# Side-chain replacements in a nanobody against a cysteine-rich CPCC domain protein

Target, a cysteine-rich CPCC domain-containing protein from Enterobacterales: MTVMTRRSALKIFSIYQVALLSKVDIDSLLFAEYNDKESGEPIMYESIYNDEVQDFLIDSHADVIFFGVSNEYLLSFLKKRFNCEFVILGDEPELNKCPCCGYLTLPQRGQYDVCPVCLWEDDGRSEEWIDSYSTANHSSLKDYRLLKLGEISKEDVFYRRGS

Starting binder, a 124-residue nanobody (VHH): QVQLQQSGGGLVQAGGSLRLSCAASGRTSNYYDDGWFRQAPGKEREFVGGITGVFGIRTYADSVRGRFTISRDDAKATVYLQMNSLKPEDTAVYYCATIKGLSIVLREEGFKIWGQGTQVTVSS

Here is the predicted structure of the unmutated complex.
């Protein structure tokens, strides 16, 4: 039984995702202007394989894109790749259920955070206001659900579904 | 609905500069990626450059790299295209576009909301 911290598991998962970037994604990143950590000014690198660019890509995925990925998903990923059982040290962040898709993705309700699963911009509404027009989403919650739930492949969702 | 209102543009001599603006209304967050496109008469619309909202990564087409600069003011919900060292071949109608997303890598396709277009004419 191999022990790994949640942060390390997220980084491994993120390295795997960065290594799988498509040619189209790589071409888009080539010669891109990045923000220098110290100055905040635009900076260019000669290659996306520069260590600083790779660190940025991995950390952006681990710390931002995959922040709420479930430990259950991470364990399944690790077992599949390493063919052994793991234990993850560290808890998933406490996330709220997205009112559109039902996955645990929102750090707080009503702060206009965007759900990474369905792209709902959370203005805090719930079932009580299901028919009301949401300015941020240019739709009612009811209509937004109808559109988005048909587009979500459950096999590709990294997040825990809420009860 | 997010709506994009363009401004700037006009006639300028070769070697000159222009700044295009694209102001968004109805946008409540920085979870939008913004792109600039152009279409010259008789040609297909082409990507000029873009910026991802959350991560601020800027990408430019080869033909404008080093001459054009994209910036974004999140407080004003406005994206800018600074065009320097303009050439006659930069003559086109310029469009801004936006899409909601949480992207590191900017895609040139799939933009949903478009500005009305603004003419840029560069005389020799």
């Amino acid at each position: 039984m191999t022990v790994m911290t949640r942060r390390s598991a997220l980084k491994i998962f993120s390295i795997y995702q960065v290594a799988l970037l498509s040619k189209v994604d790589i071409d888009s990143l080539l010669f891109a202007e990045y923000n220098d950590k110290e100055s905040g000014e635009p900076i260019m690198y000669e290659s996306i394989y520069n260590d600083e660019v790779q660190d940025f890509l991995i950390d952006s995925h681990a710390d931002v894109i995959f922040f709420g990925v479930s430990n259950e998903y991470l364990l399944s990923f690790l077992k599949k790749r390493f063919n052994c059982e793991f234990v993850i040290l560290g808890d998933e962040p406490e996330l709220n259920k997205c009112p559109c898709c039902g996955y645990l993705t929102l750090p707080q309700r009503g702060q206009y955070d965007v759900c990474p699963v369905c792209l709902w911009e959370d203005d805090g509404r719930s079932e009580e206001w299901i028919d009301s027009y949401s300015t941020a989403n240019h739709s009612s919650l009811k209509d937004y659900r109808l559109l988005k739930l048909g587009e979500i492949s459950k096999e590709d969702v990294f997040y825990r579904r809420g009860s | 609905q997010v709506q994009l209102q363009q401004s700037g543009g006009g006639l300028v001599q070769a070697g000159g500069s222009l700044r295009l603006s694209c102001a968004a209304s109805g946008r409540t967050s920085n979870y939008y990626d913004d792109g600039w496109f152009r279409q010259a008469p008789g040609k297909e619309r082409e990507f000029v450059g873009g910026i991802t909202g959350v991560f601020g990564i800027r990408t430019y087409a080869d033909s404008v790299r080093g001459r054009f600069t994209i910036s974004r003011d999140d407080a004003k919900a406005t994206v800018y295209l600074q065009m320097n060292s303009l050439k006659p071949e930069d003559t086109a109608v310029y469009y801004c576009a936006t899409i909601k997303g949480l992207s590191i890598v900017l895609r040139e396709e799939g933009f949903k909301i478009w500005g009305q277009g603004t003419q840029v004419t560069v005389s020799s």

On one side of the target site, helices present the hydrophobic residues Leu29, Phe56, Val64 and Ile65 near a strand running from Glu33 to Asn35. On the other, Tyr112 and Val114 lie among the acidic Asp113 and Glu121 and the segment from Thr135 to His138. Numbering is sequential along each chain and follows no antibody scheme.

All structures and outcomes here are computed, not measured.

## L106N

Binder Leu106, in CDR3, hydrogen-bonds through its backbone to target Ser28. Changing it to asparagine has no net effect on predicted binding, and the starting design remains the running best. Asn106 makes no stable contact, and the backbone bond from binder Phe55 to target Asn35 also disappears, suggesting that neither bond contributes much.

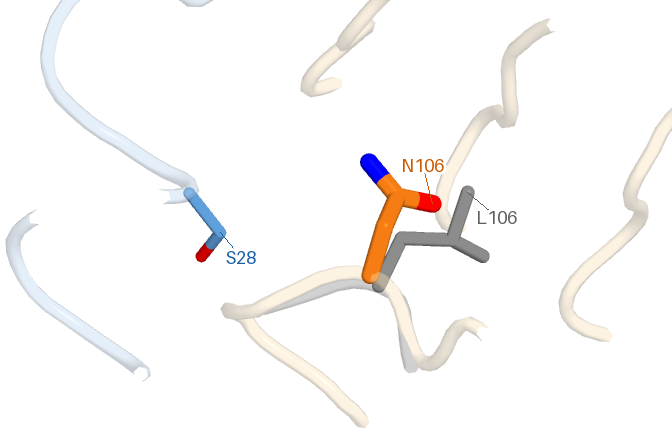
L106N beside target Ser28, with the old side chain in gray, the new one in orange and the target in blue. These views use one predicted model apiece and draw its polar contacts as dashes; the text follows the consensus of the predictions, so the two can differ.

## R58F

In CDR2, binder Arg58 pairs backbone to backbone with target Glu33 and hydrogen-bonds to target Asn35. The R58F mutant is modelled as a severely compromised binder. No reliable complex emerges, so the cause is uncertain, but a nonpolar ring may suit this polar strand poorly.

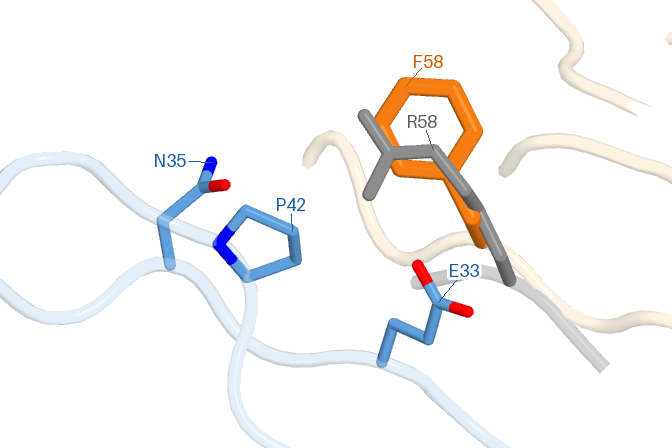
R58F with target Glu33, Asn35 and Pro42.

## F55S and I57V

Also in CDR2, binder Phe55 rests against target Phe56, Ser60, Val64 and Ile65, while Ile57 meets target Tyr34 and Phe56. Judged against the running best, F55S with I57V confers essentially no change in predicted binding and is not kept. Val57 retains the isoleucine's partners, whereas Ser55 only grazes target Asn35 and Phe56. The contacts do not explain why losing the ring costs so little here.

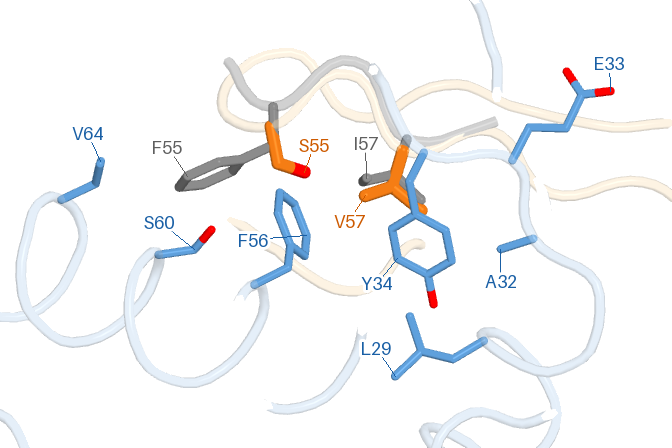
F55S and I57V with target Tyr34, Phe56, Ser60 and Val64.

## L102I

Binder Leu102, in CDR3, just reaches target Ile65. The predicted effect of L102I on binding is positive, and this mutant becomes the running best. Ile102 lightly brushes target Ile65 and Val114. The backbone of binder Gly26 gains a hydrogen bond to target His138, while binder Lys100 loses its bond to target Ala136. With direct contact so light, the β-branched side chain may help by shaping the loop.

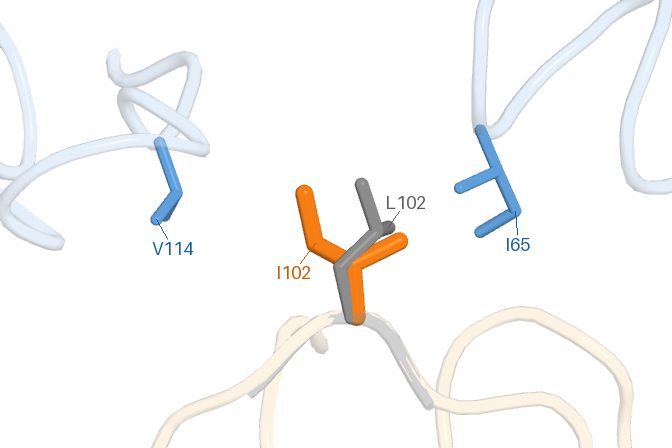
L102I with target Ile65 and Val114.

## F55M

Methionine replaces binder Phe55, whose ring covers target Phe56, Ser60, Val64 and Ile65. What follows is a large impairment of predicted binding. Met55 reaches only target Phe56 and Val64, and binder Gly26 loses its bond to target His138. A flexible chain may fit this surface badly, although lost contact cannot be the whole reason, given that the Ser55 double mutant is tolerated.

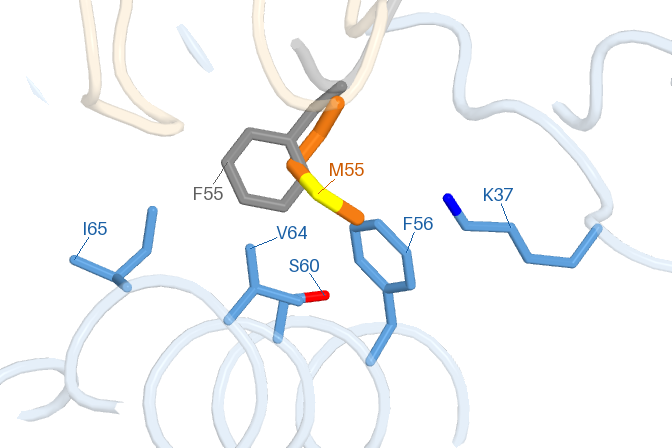
F55M with target Phe56, Ser60, Val64 and Ile65.

## Y31W and R107L

Binder Tyr31, in CDR1, lies against target Asp113 and Val114, and Arg107, in CDR3, forms a salt bridge with target Asp25. The mutant carrying Y31W and R107L behaves in the prediction as a far poorer binder. It cannot be placed on the target with confidence. Added bulk at 31 and lost charge at 107 could both contribute, and this mutant does not separate them.

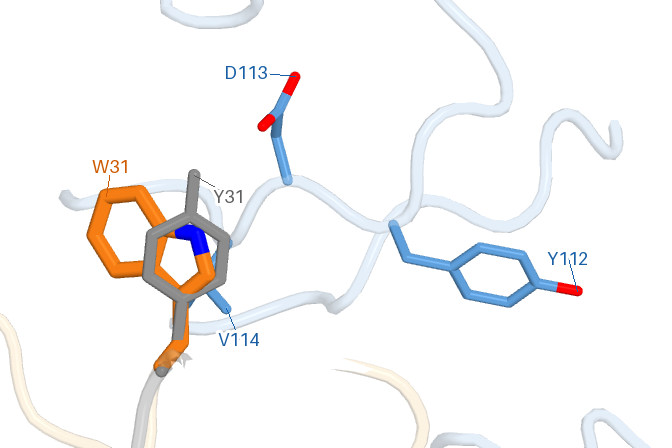
Y31W with target Tyr112, Asp113 and Val114.

## K100R

Binder Lys100, in CDR3, touches target Leu119 and forms a salt bridge with target Glu121. Compared with the running best, K100R confers diminished predicted binding. Arg100 keeps the salt bridge and adds hydrogen bonds to target Asn137 and the Ala136 backbone. Further along the loop, however, binder Val105 leaves target Asp25 and binder Leu106 loses its bond to target Ser28. Accommodating the larger guanidinium group may displace the rest of CDR3.

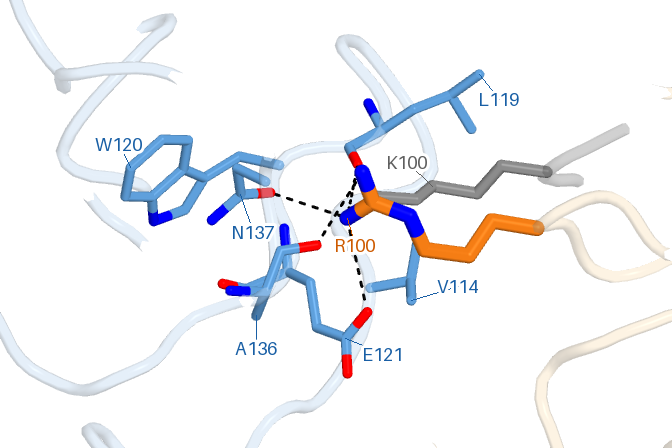
K100R with target Leu119, Glu121, Ala136 and Asn137.

## F55L

Leucine takes the place of binder Phe55 against target Phe56, Ser60, Val64 and Ile65. The effect on computed binding is strongly negative. Leu55 retains only target Val64. Binder Thr28 and Tyr32 gain contacts with target Tyr112 and Glu121, but binder Gly26, Arg58 and Lys100 lose theirs with target His138, Pro42 and Leu119, respectively. As with methionine, hydrophobicity alone seems no substitute for the flat ring.

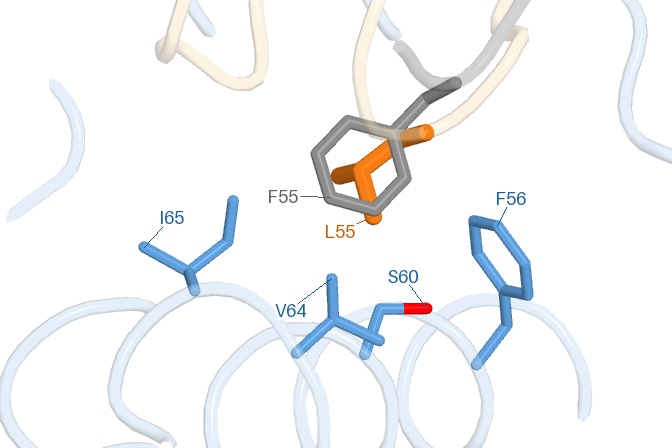
F55L with target Phe56, Ser60, Val64 and Ile65.

## Y31R and I104L

Binder Tyr31 contacts target Asp113 and Val114, while Ile104, in CDR3, nestles against target Ser60, His61 and Ile65. Changing them to arginine and leucine, respectively, impairs predicted binding. Arg31 forms a salt bridge with target Asp113 but gives up Val114, and Leu104 shifts to target Phe56 and Leu57. The binder also loses backbone bonds to target His138 and contact with target Pro42. The new charge pair apparently fails to offset these changes, though either replacement could be responsible.

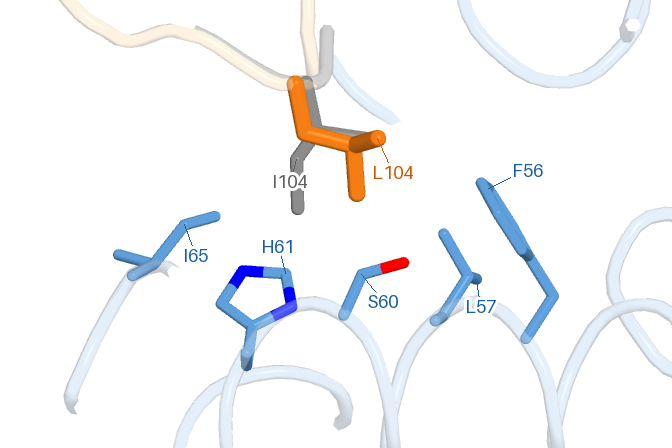
I104L with target Phe56, Leu57, Ser60, His61 and Ile65.

## T28Y

Binder Thr28, in CDR1, hydrogen-bonds to target Glu121. The T28Y mutant is modelled as an improved binder and becomes the running best, with L102I retained. Tyr28 spreads across target Tyr112, Thr135 and Ala136. Binder Tyr32 now bonds to target Glu121, and binder Ser29 meets target Tyr112. This broader CDR1 surface probably outweighs the contacts lost elsewhere with target His138, Phe56 and Pro42.

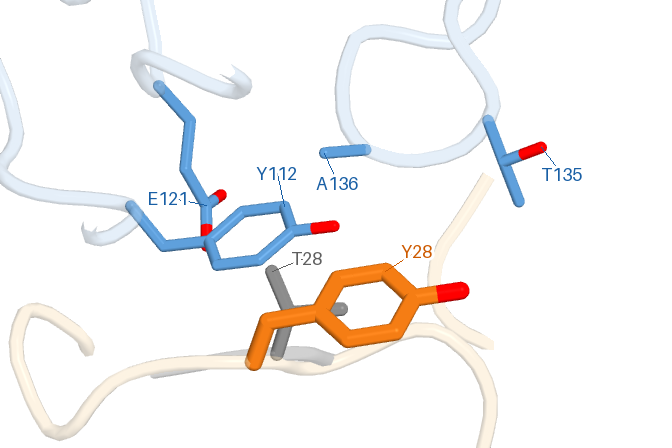
T28Y with target Tyr112, Glu121, Thr135 and Ala136.

## V105L

Binder Val105, in CDR3, sits against Asp25 and Leu29 on a target helix. Relative to the running best, V105L weakens predicted binding. Leu105 keeps those partners and adds target Ser28. Other contacts appear as well, while binder Ser29 leaves target Tyr112. These changes offer no clear explanation, though the longer side chain may nudge the binder out of position.

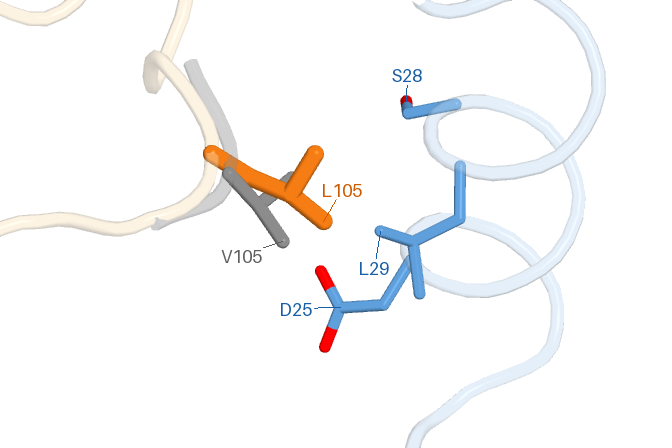
V105L with target Asp25, Ser28 and Leu29.

## I57K

Binder Ile57 leans on the aromatic rings of target Tyr34 and Phe56. The predicted effect of I57K on binding is negative. Lys57 touches the same residues, but its neighbor Arg58 loses a salt bridge with target Glu33 and a hydrogen bond to target Asn35. Binder Arg65 also moves from target Phe31 to Met44. A charge in this nonpolar spot plausibly unsettles CDR2 along the target strand.

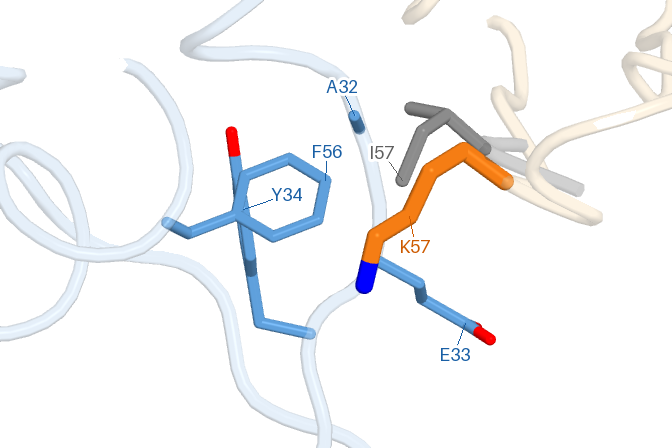
I57K with target Ala32, Glu33, Tyr34 and Phe56.

## I102L and L106N

In the running best, binder Ile102 contacts target Pro116, and the Leu106 backbone bonds to target Ser28. The binder is changed by I102L and L106N together, and predicted binding declines. Leu102 only skims target Ile65, as Asn106 does target Ser28. Because L106N alone is neutral and L102I alone is favorable in the starting design, the return to leucine is the likelier cause.

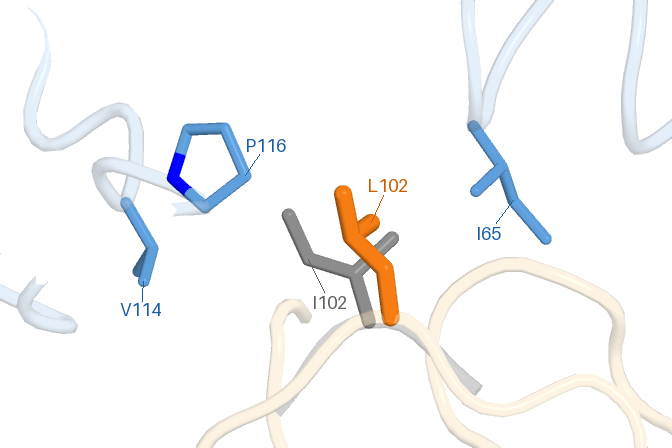
I102L with target Ile65, Val114 and Pro116.

## F55A

Binder Phe55 now lies against target Ser60, Val64 and Ile65. The F55A mutant, which trims it to a methyl group, is predicted to be a weaker binder. Ala55 touches only target Phe56. Uncovering the helical patch may account for some of the loss, but the neutral Ser55 double mutant cautions against a simple rule based on size.

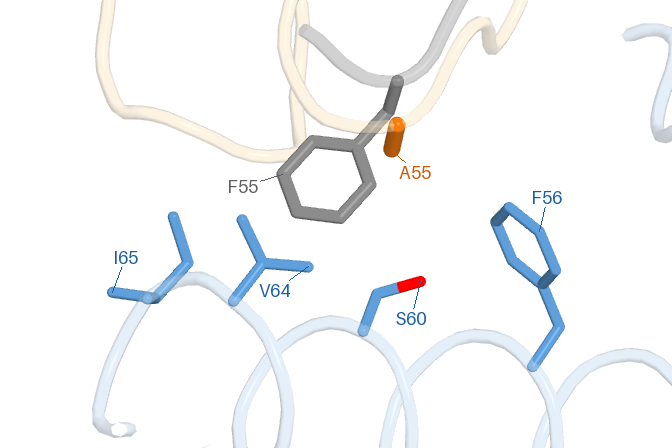
F55A with target Phe56, Ser60, Val64 and Ile65.

## Y28K and I57V

Binder Tyr28 covers target Tyr112, Thr135 and Ala136, and Ile57 meets target Tyr34 and Phe56. Judged against the running best, Y28K with I57V confers improved predicted binding, and both are carried forward. Lys28 keeps only target Tyr112, while Val57 holds the same aromatic partners. Binder Gln1 switches its backbone bond from target His138 to Thr135, binder Phe55 regains target Phe56, and binder Lys100 bonds to target Asn137. Binder Arg58 loses its salt bridge with target Glu33. The gain may come from this resettling and cannot be assigned to either replacement alone.

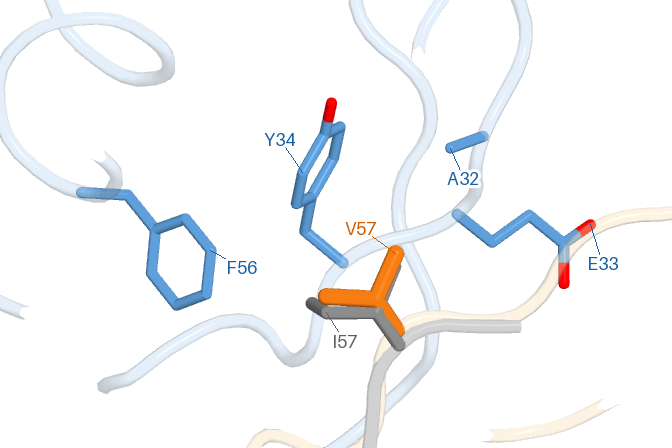
I57V with target Ala32, Glu33, Tyr34 and Phe56.

## I104Y

Binder Ile104 fits against target Ser60, His61 and Ile65. The effect of I104Y on predicted binding is sharply negative. There is no dependable model of the bound mutant, but a long, rigid phenol ring may be too large for this space beside the target helices.

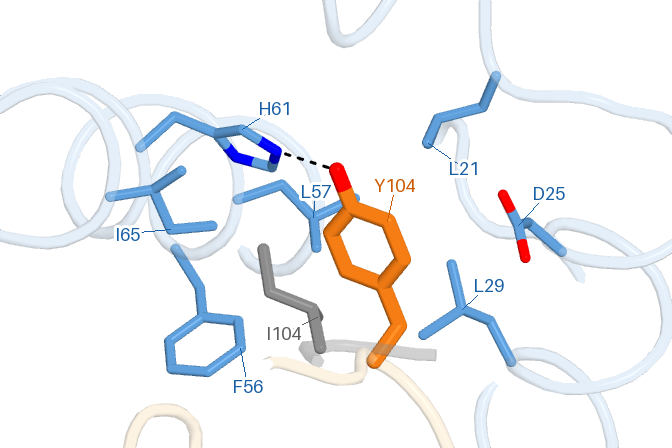
I104Y with target Leu29, Phe56, Leu57, His61 and Ile65.

## Y31W

Binder Tyr31 now hydrogen-bonds to target Asp113 as well as resting on it and on target Val114. Changing it to tryptophan, this time on its own, impairs predicted binding. Trp31 keeps only target Val114, and binder Gln1 loses its backbone bond to target Thr135. Tyrosine probably suits this position because it offers both a ring for the valine and a hydroxyl for the aspartate.

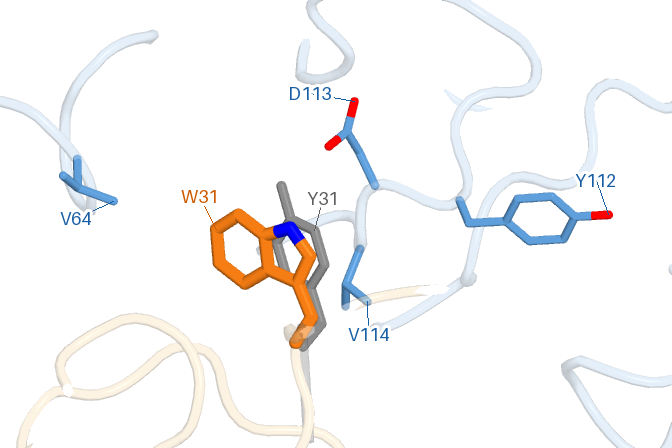
Y31W with target Val64, Tyr112, Asp113 and Val114.

## K100W and V105R

Binder Lys100 runs along target Val114 and Leu119, forms a salt bridge with target Glu121, and hydrogen-bonds to target Asn137 and the Leu119 backbone. Binder Val105 touches target Asp25 and Leu29. The mutant with K100W and V105R is modelled as a badly compromised binder. Its placement on the target is uncertain. Removing the charge at 100 and adding a long, charged side chain at 105 are both plausible causes.

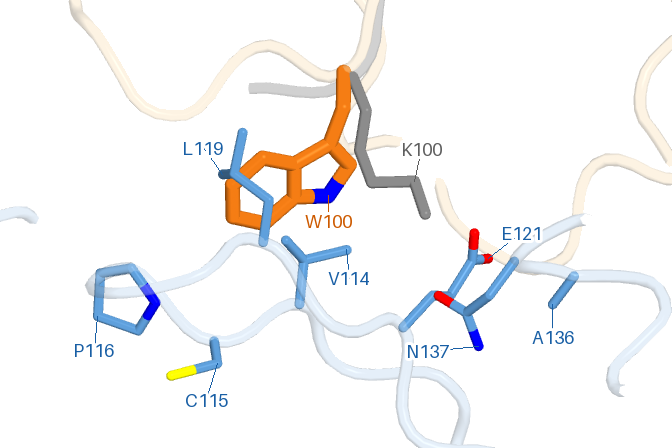
K100W, laid onto the earlier design's pose, with target Val114, Leu119, Glu121 and Asn137.

## T28K, I57V and L102I in the final design

The best design overall carries T28K, I57V and L102I. It is predicted to bind far better than the starting nanobody, and its interface is modelled with confidence.

Final sequence: QVQLQQSGGGLVQAGGSLRLSCAASGRKSNYYDDGWFRQAPGKEREFVGGITGVFGVRTYADSVRGRFTISRDDAKATVYLQMNSLKPEDTAVYYCATIKGISIVLREEGFKIWGQGTQVTVSS

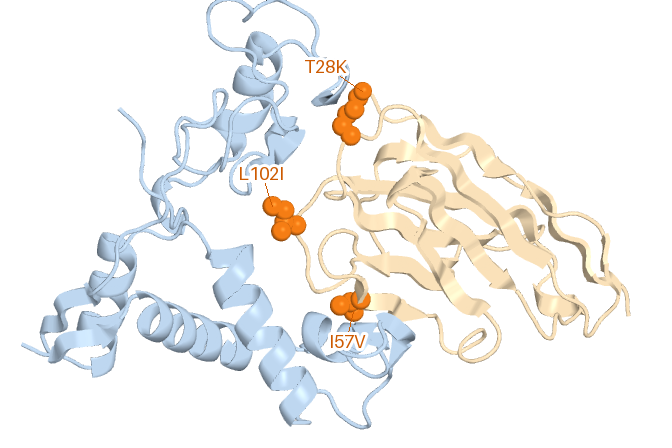
The final complex, with the target in pale blue, the binder in pale orange and the T28K, I57V and L102I side chains as orange spheres.

## What this target wants from a binder

Around the target's Asp113 and Glu121, the predictions favor side chains that combine nonpolar contact with a polar tip: binder Tyr31 for Asp113, and binder Lys100, supported by Tyr32, for Glu121. At binder position 28, tyrosine improves on threonine, and lysine does better still when accompanied by Val57. Both lie against target Tyr112.

On the nonpolar surfaces, the predictions favor compact, β-branched binder residues: Ile102 by target Pro116, Ile104 and Val105 on the target helices, and valine or isoleucine at 57 against target Tyr34 and Phe56. Phenylalanine is the best-supported choice at binder position 55, although serine is tolerated alongside Val57. Binder Arg58 is worth keeping for its pairing with the target strand, whereas Leu106 appears less critical.

The predictions disfavor new aromatic bulk at binder positions 58 and 104, tryptophan at 31, lysine at 57, and methionine, leucine or alanine at 55. Even conservative replacements that add local contacts, such as K100R and V105L, can lower predicted binding, so each side chain has to be judged by its effect on the whole interface.